# Reading a Helical Binder Against a KTSC Domain

The target is the KTSC domain-containing protein from Leptolinea.

Target sequence: MTSKKIDGIIETARYDPEGKISLVRVYEKRGSTFSDLVLLTREQFISKLRTGKKFYVGKRIPYQASTFELGDPVSTADRSGFEVVISGPGRGIHDYLPDVPLF

Starting binder, a 78-residue minibinder: NKEEILEDIEYLIKQFKNLLKRGEYDGEKIAELFERAKEYVGISDEEIEKAKKNKKEAKRLLKKLIKLLEKEYERLKQ

Folding the sequences together gives this model.
């Protein structure tokens, strides 16, 4: 376990009035660097997770190229028949990324 | 367990504060979150029904729930 694959980093998220994630802003891996922020819908983001893309919560370290402070991994889980987006050991029945700021 | 309850309360507080910040008072859309909040704090079905029909009532209920949930969060965290 000397390295891990990182395909993307979630910087911020937006929730709809029903409490589901509606949008995320992410950096996506492009070769040896990461993109500028990309806006993804919930479905676009879940589709990437379903194809095996590895996303982490994180924030850019200013003034350093492609440098990030990483947090928990992001995944989906089945909670009573509903697919939810969680980070780390999240156990709730809702989409919830507690350490991800809102935009 | 206690950690799951605290996480759910934290989530609800975050959602309600965000809705207030954005001025989003569509009580019909928020109704499921209001119902979830009832599991932790004492609000009535009448309050929820009023919020579903009136944006001013939805705003009032959002503010009330944040206060009640923050109090319950601190009580449980101790």
């Amino acid at each position: 376990m000397t390295s891990k694959k990182i395909d993307g980093i979630i910087e911020t998220a937006r929730y709809d009035p029903e409490g589901k994630i509606s949008l995320v802003r992410v950096y996506e891996k492009r070769g040896s660097t990461f993109s500028d922020l990309v806006l993804l819908t919930r479905e676009q983001f879940i589709s990437k997770l379903r194809t095996g893309k590895k996303f982490y919560v994180g924030k850019r370290i200013p003034y350093q190229a492609s440098t990030f402070e990483l947090g928990d991994p992001v995944s989906t889980a089945d909670r009573s028949g509903f697919e939810v987006v969680i980070s780390g050991p999240g156990r709730g029945i809702h989409d919830y990324l507690p350490d991800v700021p809102l935009f | 367990n206690k950690e799951e309850i605290l996480e759910d309360i934290e989530y609800l507080i975050k959602q309600f504060k965000n809705l207030l910040k954005r001025g989003e008072y569509d009580g019909e859309k928020i109704a499921e979150l209001f119902e979830r909040a009832k599991e932790y704090v004492g609000i009535s079905d009448e309050e929820i029904e009023k919020a579903k029909k009136n944006k001013k009532e939805a705003k009032r209920l959002l503010k009330k729930l944040i206060k009640l949930l923050e109090k319950e969060y601190e009580r449980l965290k101790q």

Structures and binding effects alike are computed from models, and no experiment has tested them.

## Helix 1 along the 90s loop

Round 1 makes three edits in the binder's helix 1: E4K, E7M and Y11W. Together they are predicted to diminish binding greatly, so the starting design remains the incumbent. In that design, E4 packs against the target's R91, E7 hydrogen-bonds to the backbone of G92 and packs on Y96, and Y11 lies against G19, H94 and Y96 while hydrogen-bonding to the backbone of G19. With the edits, the model no longer places the binder with confidence, so there are no new contacts to read. One likely contributor is E4K, which puts a positive charge beside the positive R91, but the three edits are not separated.

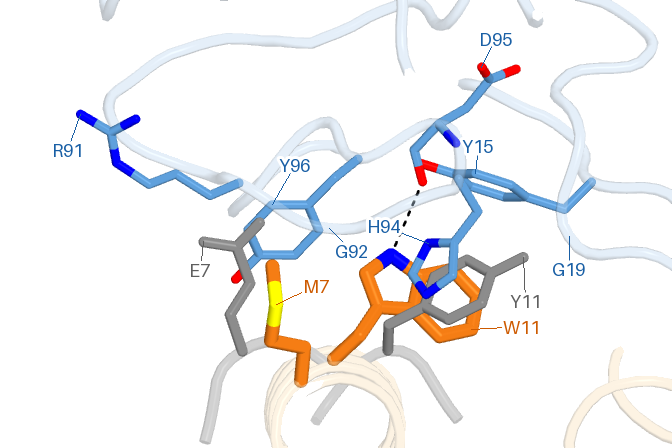
Close-up of Y11W and E7M, with the old side chains gray, the new ones orange and the target's residues, including G19, G92, H94 and Y96, blue. In every panel, a dashed line is a polar contact in that particular model; only those that persist from model to model count as bonds in the text.

Round 2 returns to two of those positions with E4R and Y11F. Predicted binding is again far weaker, and the incumbent does not change. The binder's E4 and Y11 start from the same contacts as before, and once more the edited complex has no reliable placement. Arginine at position 4, like lysine, would face the target's R91 with like charge, which may be part of the problem. Y11F removes a hydroxyl but keeps the aromatic ring; its own effect stays hidden here.

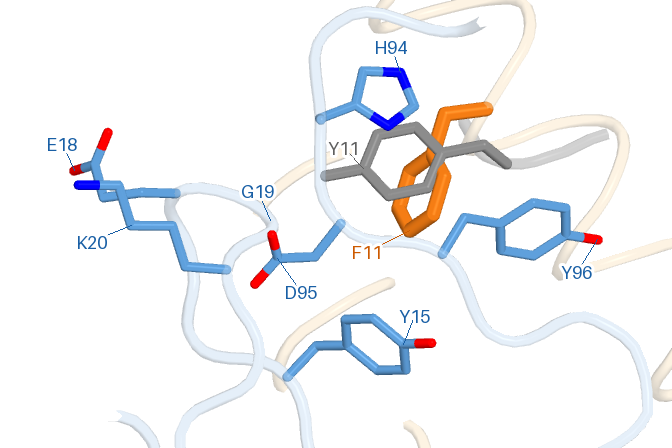
Close-up of Y11F beside the target's G19, H94, D95 and Y96.

Round 3 pairs E7T, near the start of helix 1, with R22E, near its end. The pair is predicted to destabilize the complex severely, and the starting design is kept. The binder's E7 holds the backbone of the target's G92 and packs on Y96. Its R22 packs on R14 despite the like charge, and hydrogen-bonds to the backbone of F103. No dependable pose remains after the edits. Threonine is shorter than glutamate and may not reach as far. R22E would put opposite charges together at R14, so simple charge matching does not account for the loss.

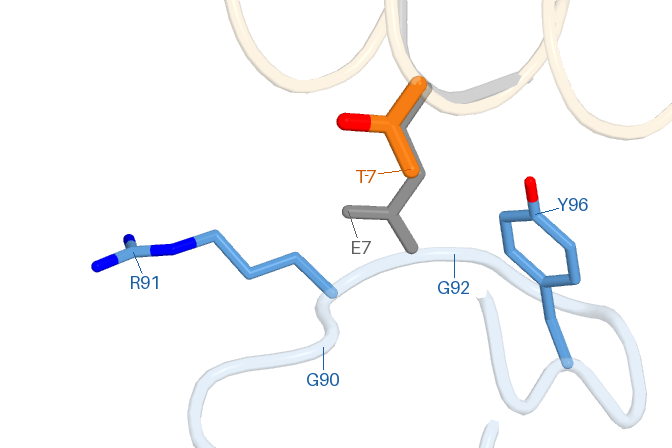
Close-up of E7T laid onto the earlier design's pose, near the target's G90, R91, G92 and Y96.

## The middle of helix 1

Round 4 combines Y11N and Q15L in helix 1 with K29Y in helix 2. The complex is predicted to bind much more weakly, and the incumbent stands. Before the edits, the binder's Y11 covers the target's G19, H94 and Y96, Q15 packs on Y15, and K29 packs on P17. Afterward the model offers no trustworthy arrangement. Asparagine is small and polar, so it probably cannot replace the broad aromatic surface of Y11, though the other two edits may also contribute.

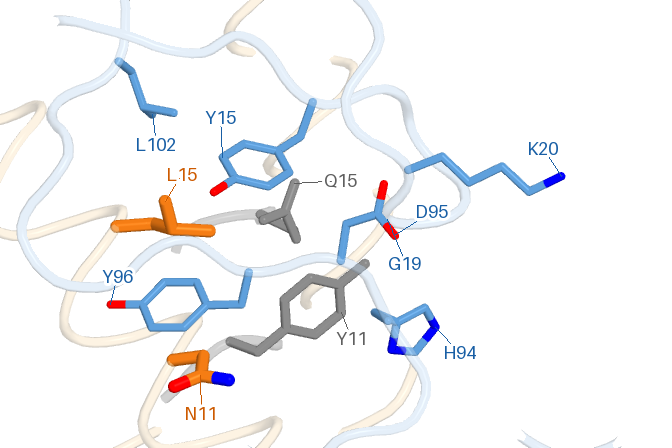
Close-up of Y11N and Q15L near the target's Y15, G19, H94 and Y96.

Round 5 tries Y11W with K14M, one turn apart on helix 1. This pair is predicted to boost binding, and it becomes the new incumbent. The binder's W11 still packs on the target's G19, H94 and Y96, and now hydrogen-bonds to the backbone of D95 instead of G19. K14 had hydrogen-bonded to the backbones of P98 and V100 and packed on L102; M14 packs on Y15 and Y96. A greasy, flexible side chain plausibly suits those two aromatic residues better than a charged one. The edits came together, so neither can claim the gain alone.

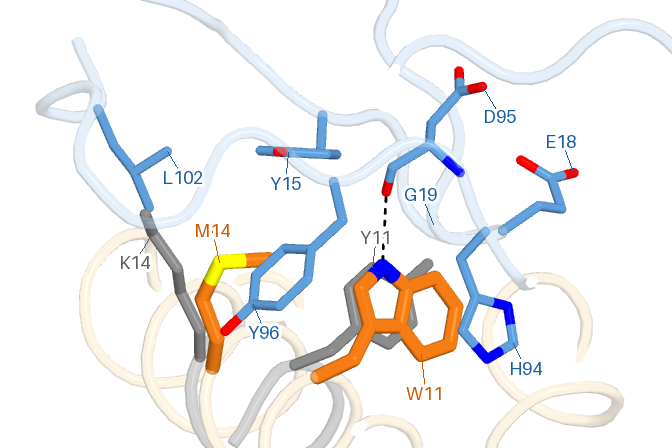
Close-up of Y11W and K14M near the target's Y15, G19, H94, D95 and Y96.

## Helix 2 beside the P17–G19 loop

Round 6 tests a single edit in the binder's helix 2, L33Y. It is predicted to diminish binding greatly, and the round 5 design stays in place. L33 packs on the target's E18. Y33 gives that up for hydrogen bonds to the backbones of P17 and G19, which looks like a fair trade on paper. Elsewhere, however, the binder's E4 loses I93, Q15 loses Y15 and R22 loses R14, while M14 gains L102. The larger tyrosine may push the helices out of their earlier fit.

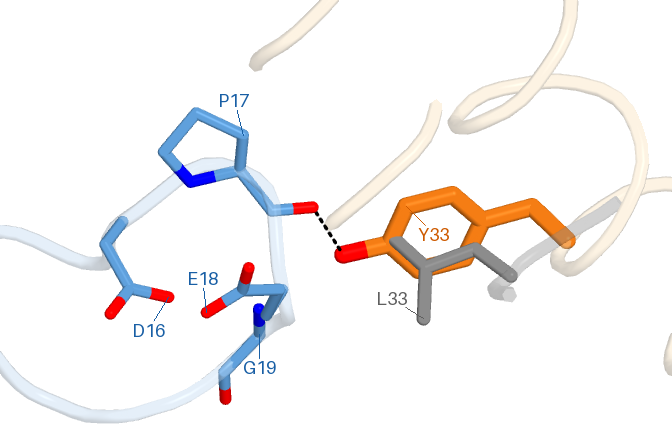
Close-up of L33Y beside the target's D16, P17, E18 and G19.

Round 7 brings Q15M in helix 1, E24Y in the loop between the helices and I30N in helix 2. Predicted binding is weaker, and the incumbent is retained. The binder's M15 keeps the packing of Q15 on the target's Y15 and G19. Y24 packs on P17, where E24 had only a glancing contact, and N30 loses its own slight touch there. Farther away, D8 no longer hydrogen-bonds to H94 and K29 leaves P17. New contacts to L102 and to the backbone of Y15 do not compensate in the prediction, and the contacts do not show which edit is to blame.

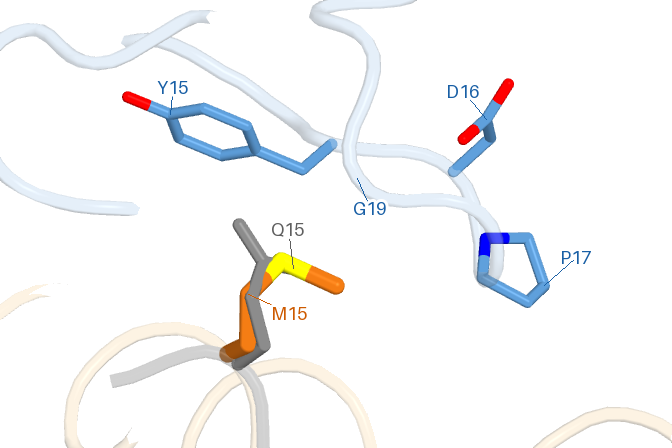
Close-up of Q15M near the target's Y15, D16, P17 and G19.

## Helix 1 between R91 and Y96

Round 8 edits three helix 1 positions: E3L, E4T and W11F. The set is predicted to bind more tightly and replaces the incumbent. The binder's L3 loses E3's steady contact with the target's R91, and T4 keeps R91 but drops I93. F11 gives up the hydrogen bond to D95's backbone, yet packs on Y15 as well as G19, H94 and Y96. The unedited E7 now hydrogen-bonds to the backbones of R91 and G92. The smaller aromatic ring may settle better among these residues, but the credit belongs to the set.

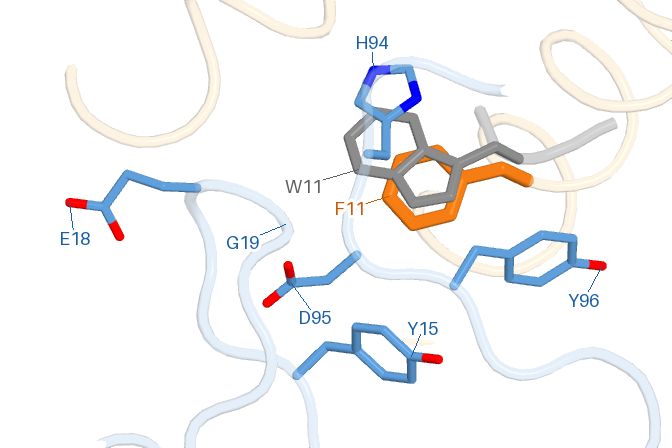
Close-up of W11F near the target's Y15, G19, H94, D95 and Y96.

Round 9 changes one helix 1 residue, E10I. The complex is predicted to be far less stable, so the round 8 design continues. The binder's E10 both hydrogen-bonds to the target's Y96 and packs on it. Isoleucine has no polar group to make that bond, which probably matters, since this is the only edit and the confident pose disappears with it.

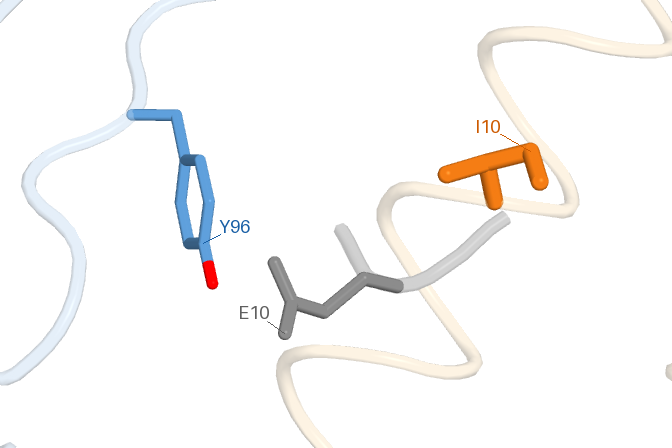
Close-up of E10I beside the target's Y96.

Round 10 couples F11N with N18F, both in helix 1. Predicted binding drops sharply, and the incumbent holds. The binder's N11 hydrogen-bonds to the backbone of the target's D95 but packs only on Y96, losing Y15, G19 and H94. F18 keeps L102 and adds F103. The binder also loses T4's packing on R91 and D8's hydrogen bond to H94. The extra aromatic contact at position 18 does not make up for the loss, and the smaller, polar side chain at 11 is a reasonable suspect.

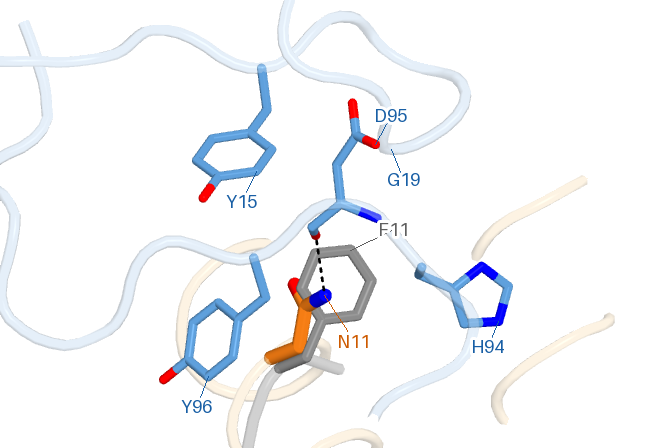
Close-up of F11N near the target's Y15, G19, H94, D95 and Y96.

## Helix 2 beside H94

Round 11 makes one edit in helix 2, R36E. It is predicted to stabilize the complex, and the edited design is the new incumbent. The binder's R36 packs on the target's I93, whereas E36 packs on H94 and hydrogen-bonds to it. An acid is a natural partner for histidine, which can carry positive charge. Nearby, D8 exchanges its hydrogen bond to H94 for one to the backbone of I93, and packs on G92.

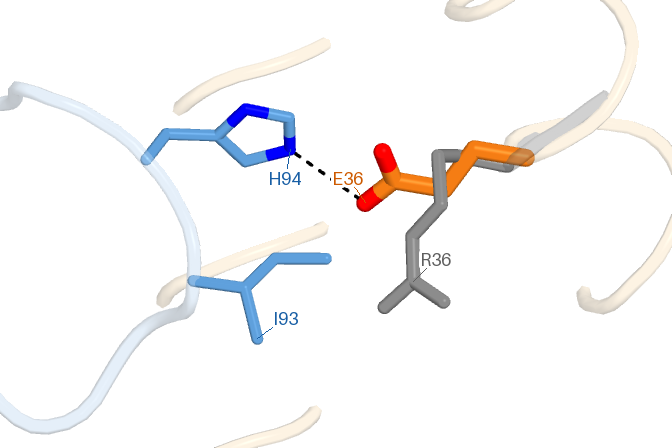
Close-up of R36E beside the target's I93 and H94.

Round 12 edits L12I and M14I in helix 1 and E36D in helix 2. Together they are predicted to weaken binding greatly, and the round 11 design remains. The binder's I12 gains packing on the target's H94. I14 keeps Y96 but loses M14's contacts with Y15 and L102. D36 keeps the hydrogen bond to H94 but not the packing. Aspartate is shorter than glutamate and isoleucine is stiffer than methionine, so reach may be the shared weakness, though no edit is isolated.

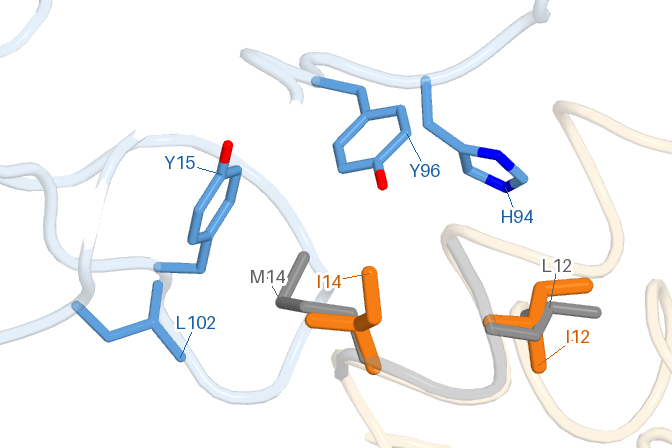
Close-up of M14I and L12I near the target's Y15, H94, Y96 and L102.

## The far end of helix 1, and back along it

Round 13 makes N18Y and R22N, one turn apart. Predicted binding is weaker, and the incumbent stays. The binder's Y18 keeps packing on the target's L102 and adds hydrogen bonds to R14 and to the backbone of F103. N22 removes the like charge near R14, but also R22's packing there, leaving no steady contact. Those local gains do not explain the poorer result.

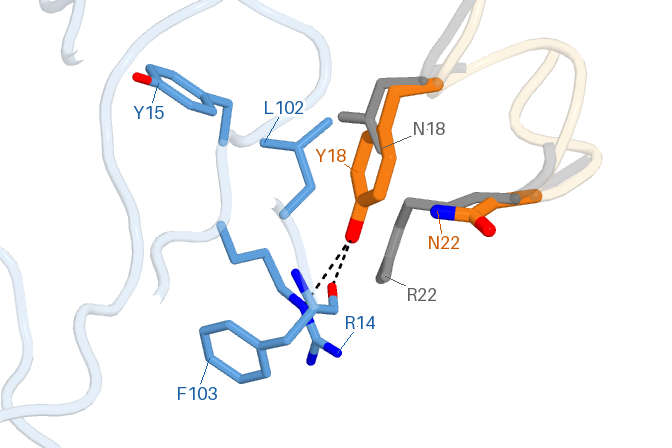
Close-up of N18Y and R22N near the target's R14, Y15, L102 and F103.

Round 14 shortens one acid in helix 1, E10D. Predicted binding is essentially unchanged, and the incumbent is kept. The binder's D10 preserves both the hydrogen bond to the target's Y96 and the packing on it, while E7 loses its own packing on Y96. The retained acid is a plausible reason for the small effect.

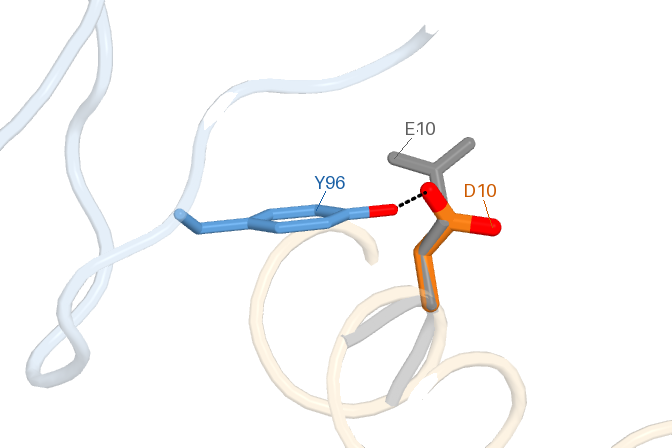
Close-up of E10D beside the target's Y96.

Round 15 enlarges one helix 1 side chain, L19F. The edit is predicted to destabilize the complex strongly, so nothing is carried forward. The binder's F19 still packs on the target's P17, as L19 does. But D8 loses G92 and the backbone of I93, and Q15 swaps its hydrogen bond to D16's backbone for packing on Y15. The bulkier ring may disturb the fit beyond its own position.

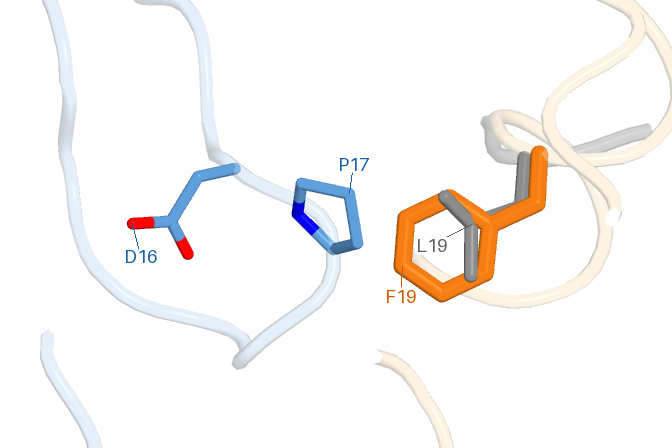
Close-up of L19F beside the target's D16 and P17.

Round 16 combines D8Q with E10D in helix 1. The pair is predicted to bind about as tightly as the incumbent, which therefore stays. The binder's Q8 keeps packing on the target's G92 and the hydrogen bond to I93's backbone, and adds packing on I93. D10 again keeps its contacts with Y96. With the polar contacts preserved, little change is unsurprising.

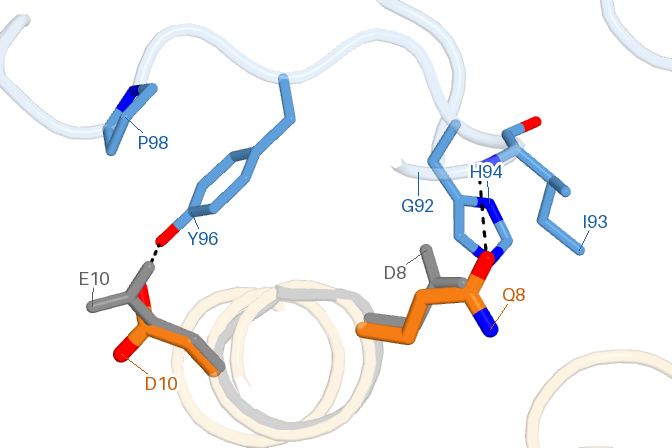
Close-up of D8Q and E10D near the target's G92, I93, H94 and Y96.

The overall best is the round 11 design. It carries E3L, E4T, Y11F, K14M and R36E, and is predicted to bind far more strongly than the start.

Final binder: NKLTILEDIEFLIMQFKNLLKRGEYDGEKIAELFEEAKEYVGISDEEIEKAKKNKKEAKRLLKKLIKLLEKEYERLKQ

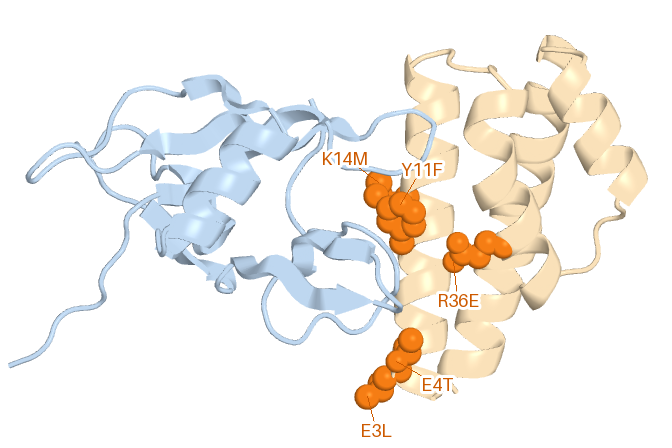
The whole final complex, with the target pale blue, the binder pale orange and the side chains that differ from the start shown as orange spheres.

## What this target wants from a binder

The predictions favor a helix 1 whose middle is aromatic and greasy. Position 11 sits among the target's Y15, G19, H94 and Y96, and every incumbent has an aromatic residue there; asparagine appears only in losing sets. Methionine at 14 reaches Y15, Y96 and L102, and arrives with a gain shared with position 11.

Around that center, polar groups matter. Position 10 wants an acid for Y96: aspartate serves about as well as glutamate, while isoleucine alone is predicted to be very costly. Position 8 seems to accept aspartate or glutamine. Glutamate at 7 reaches the backbone near R91, and both sets that replace it fare far worse, though neither isolates it. On helix 2, glutamate at 36 suits H94 better than arginine, in a clean single-edit comparison.

Leucines at 19 and 33 fit against P17 and E18, and the predictions speak clearly against a larger aromatic at either position. Be wary, too, of positive charge at position 4, facing R91. The evidence there is less certain, because lysine and arginine were each tried alongside other edits. The same caution applies to replacing Q15, N18 or R22: every set that does so is predicted to do worse, but none shows which edit is responsible.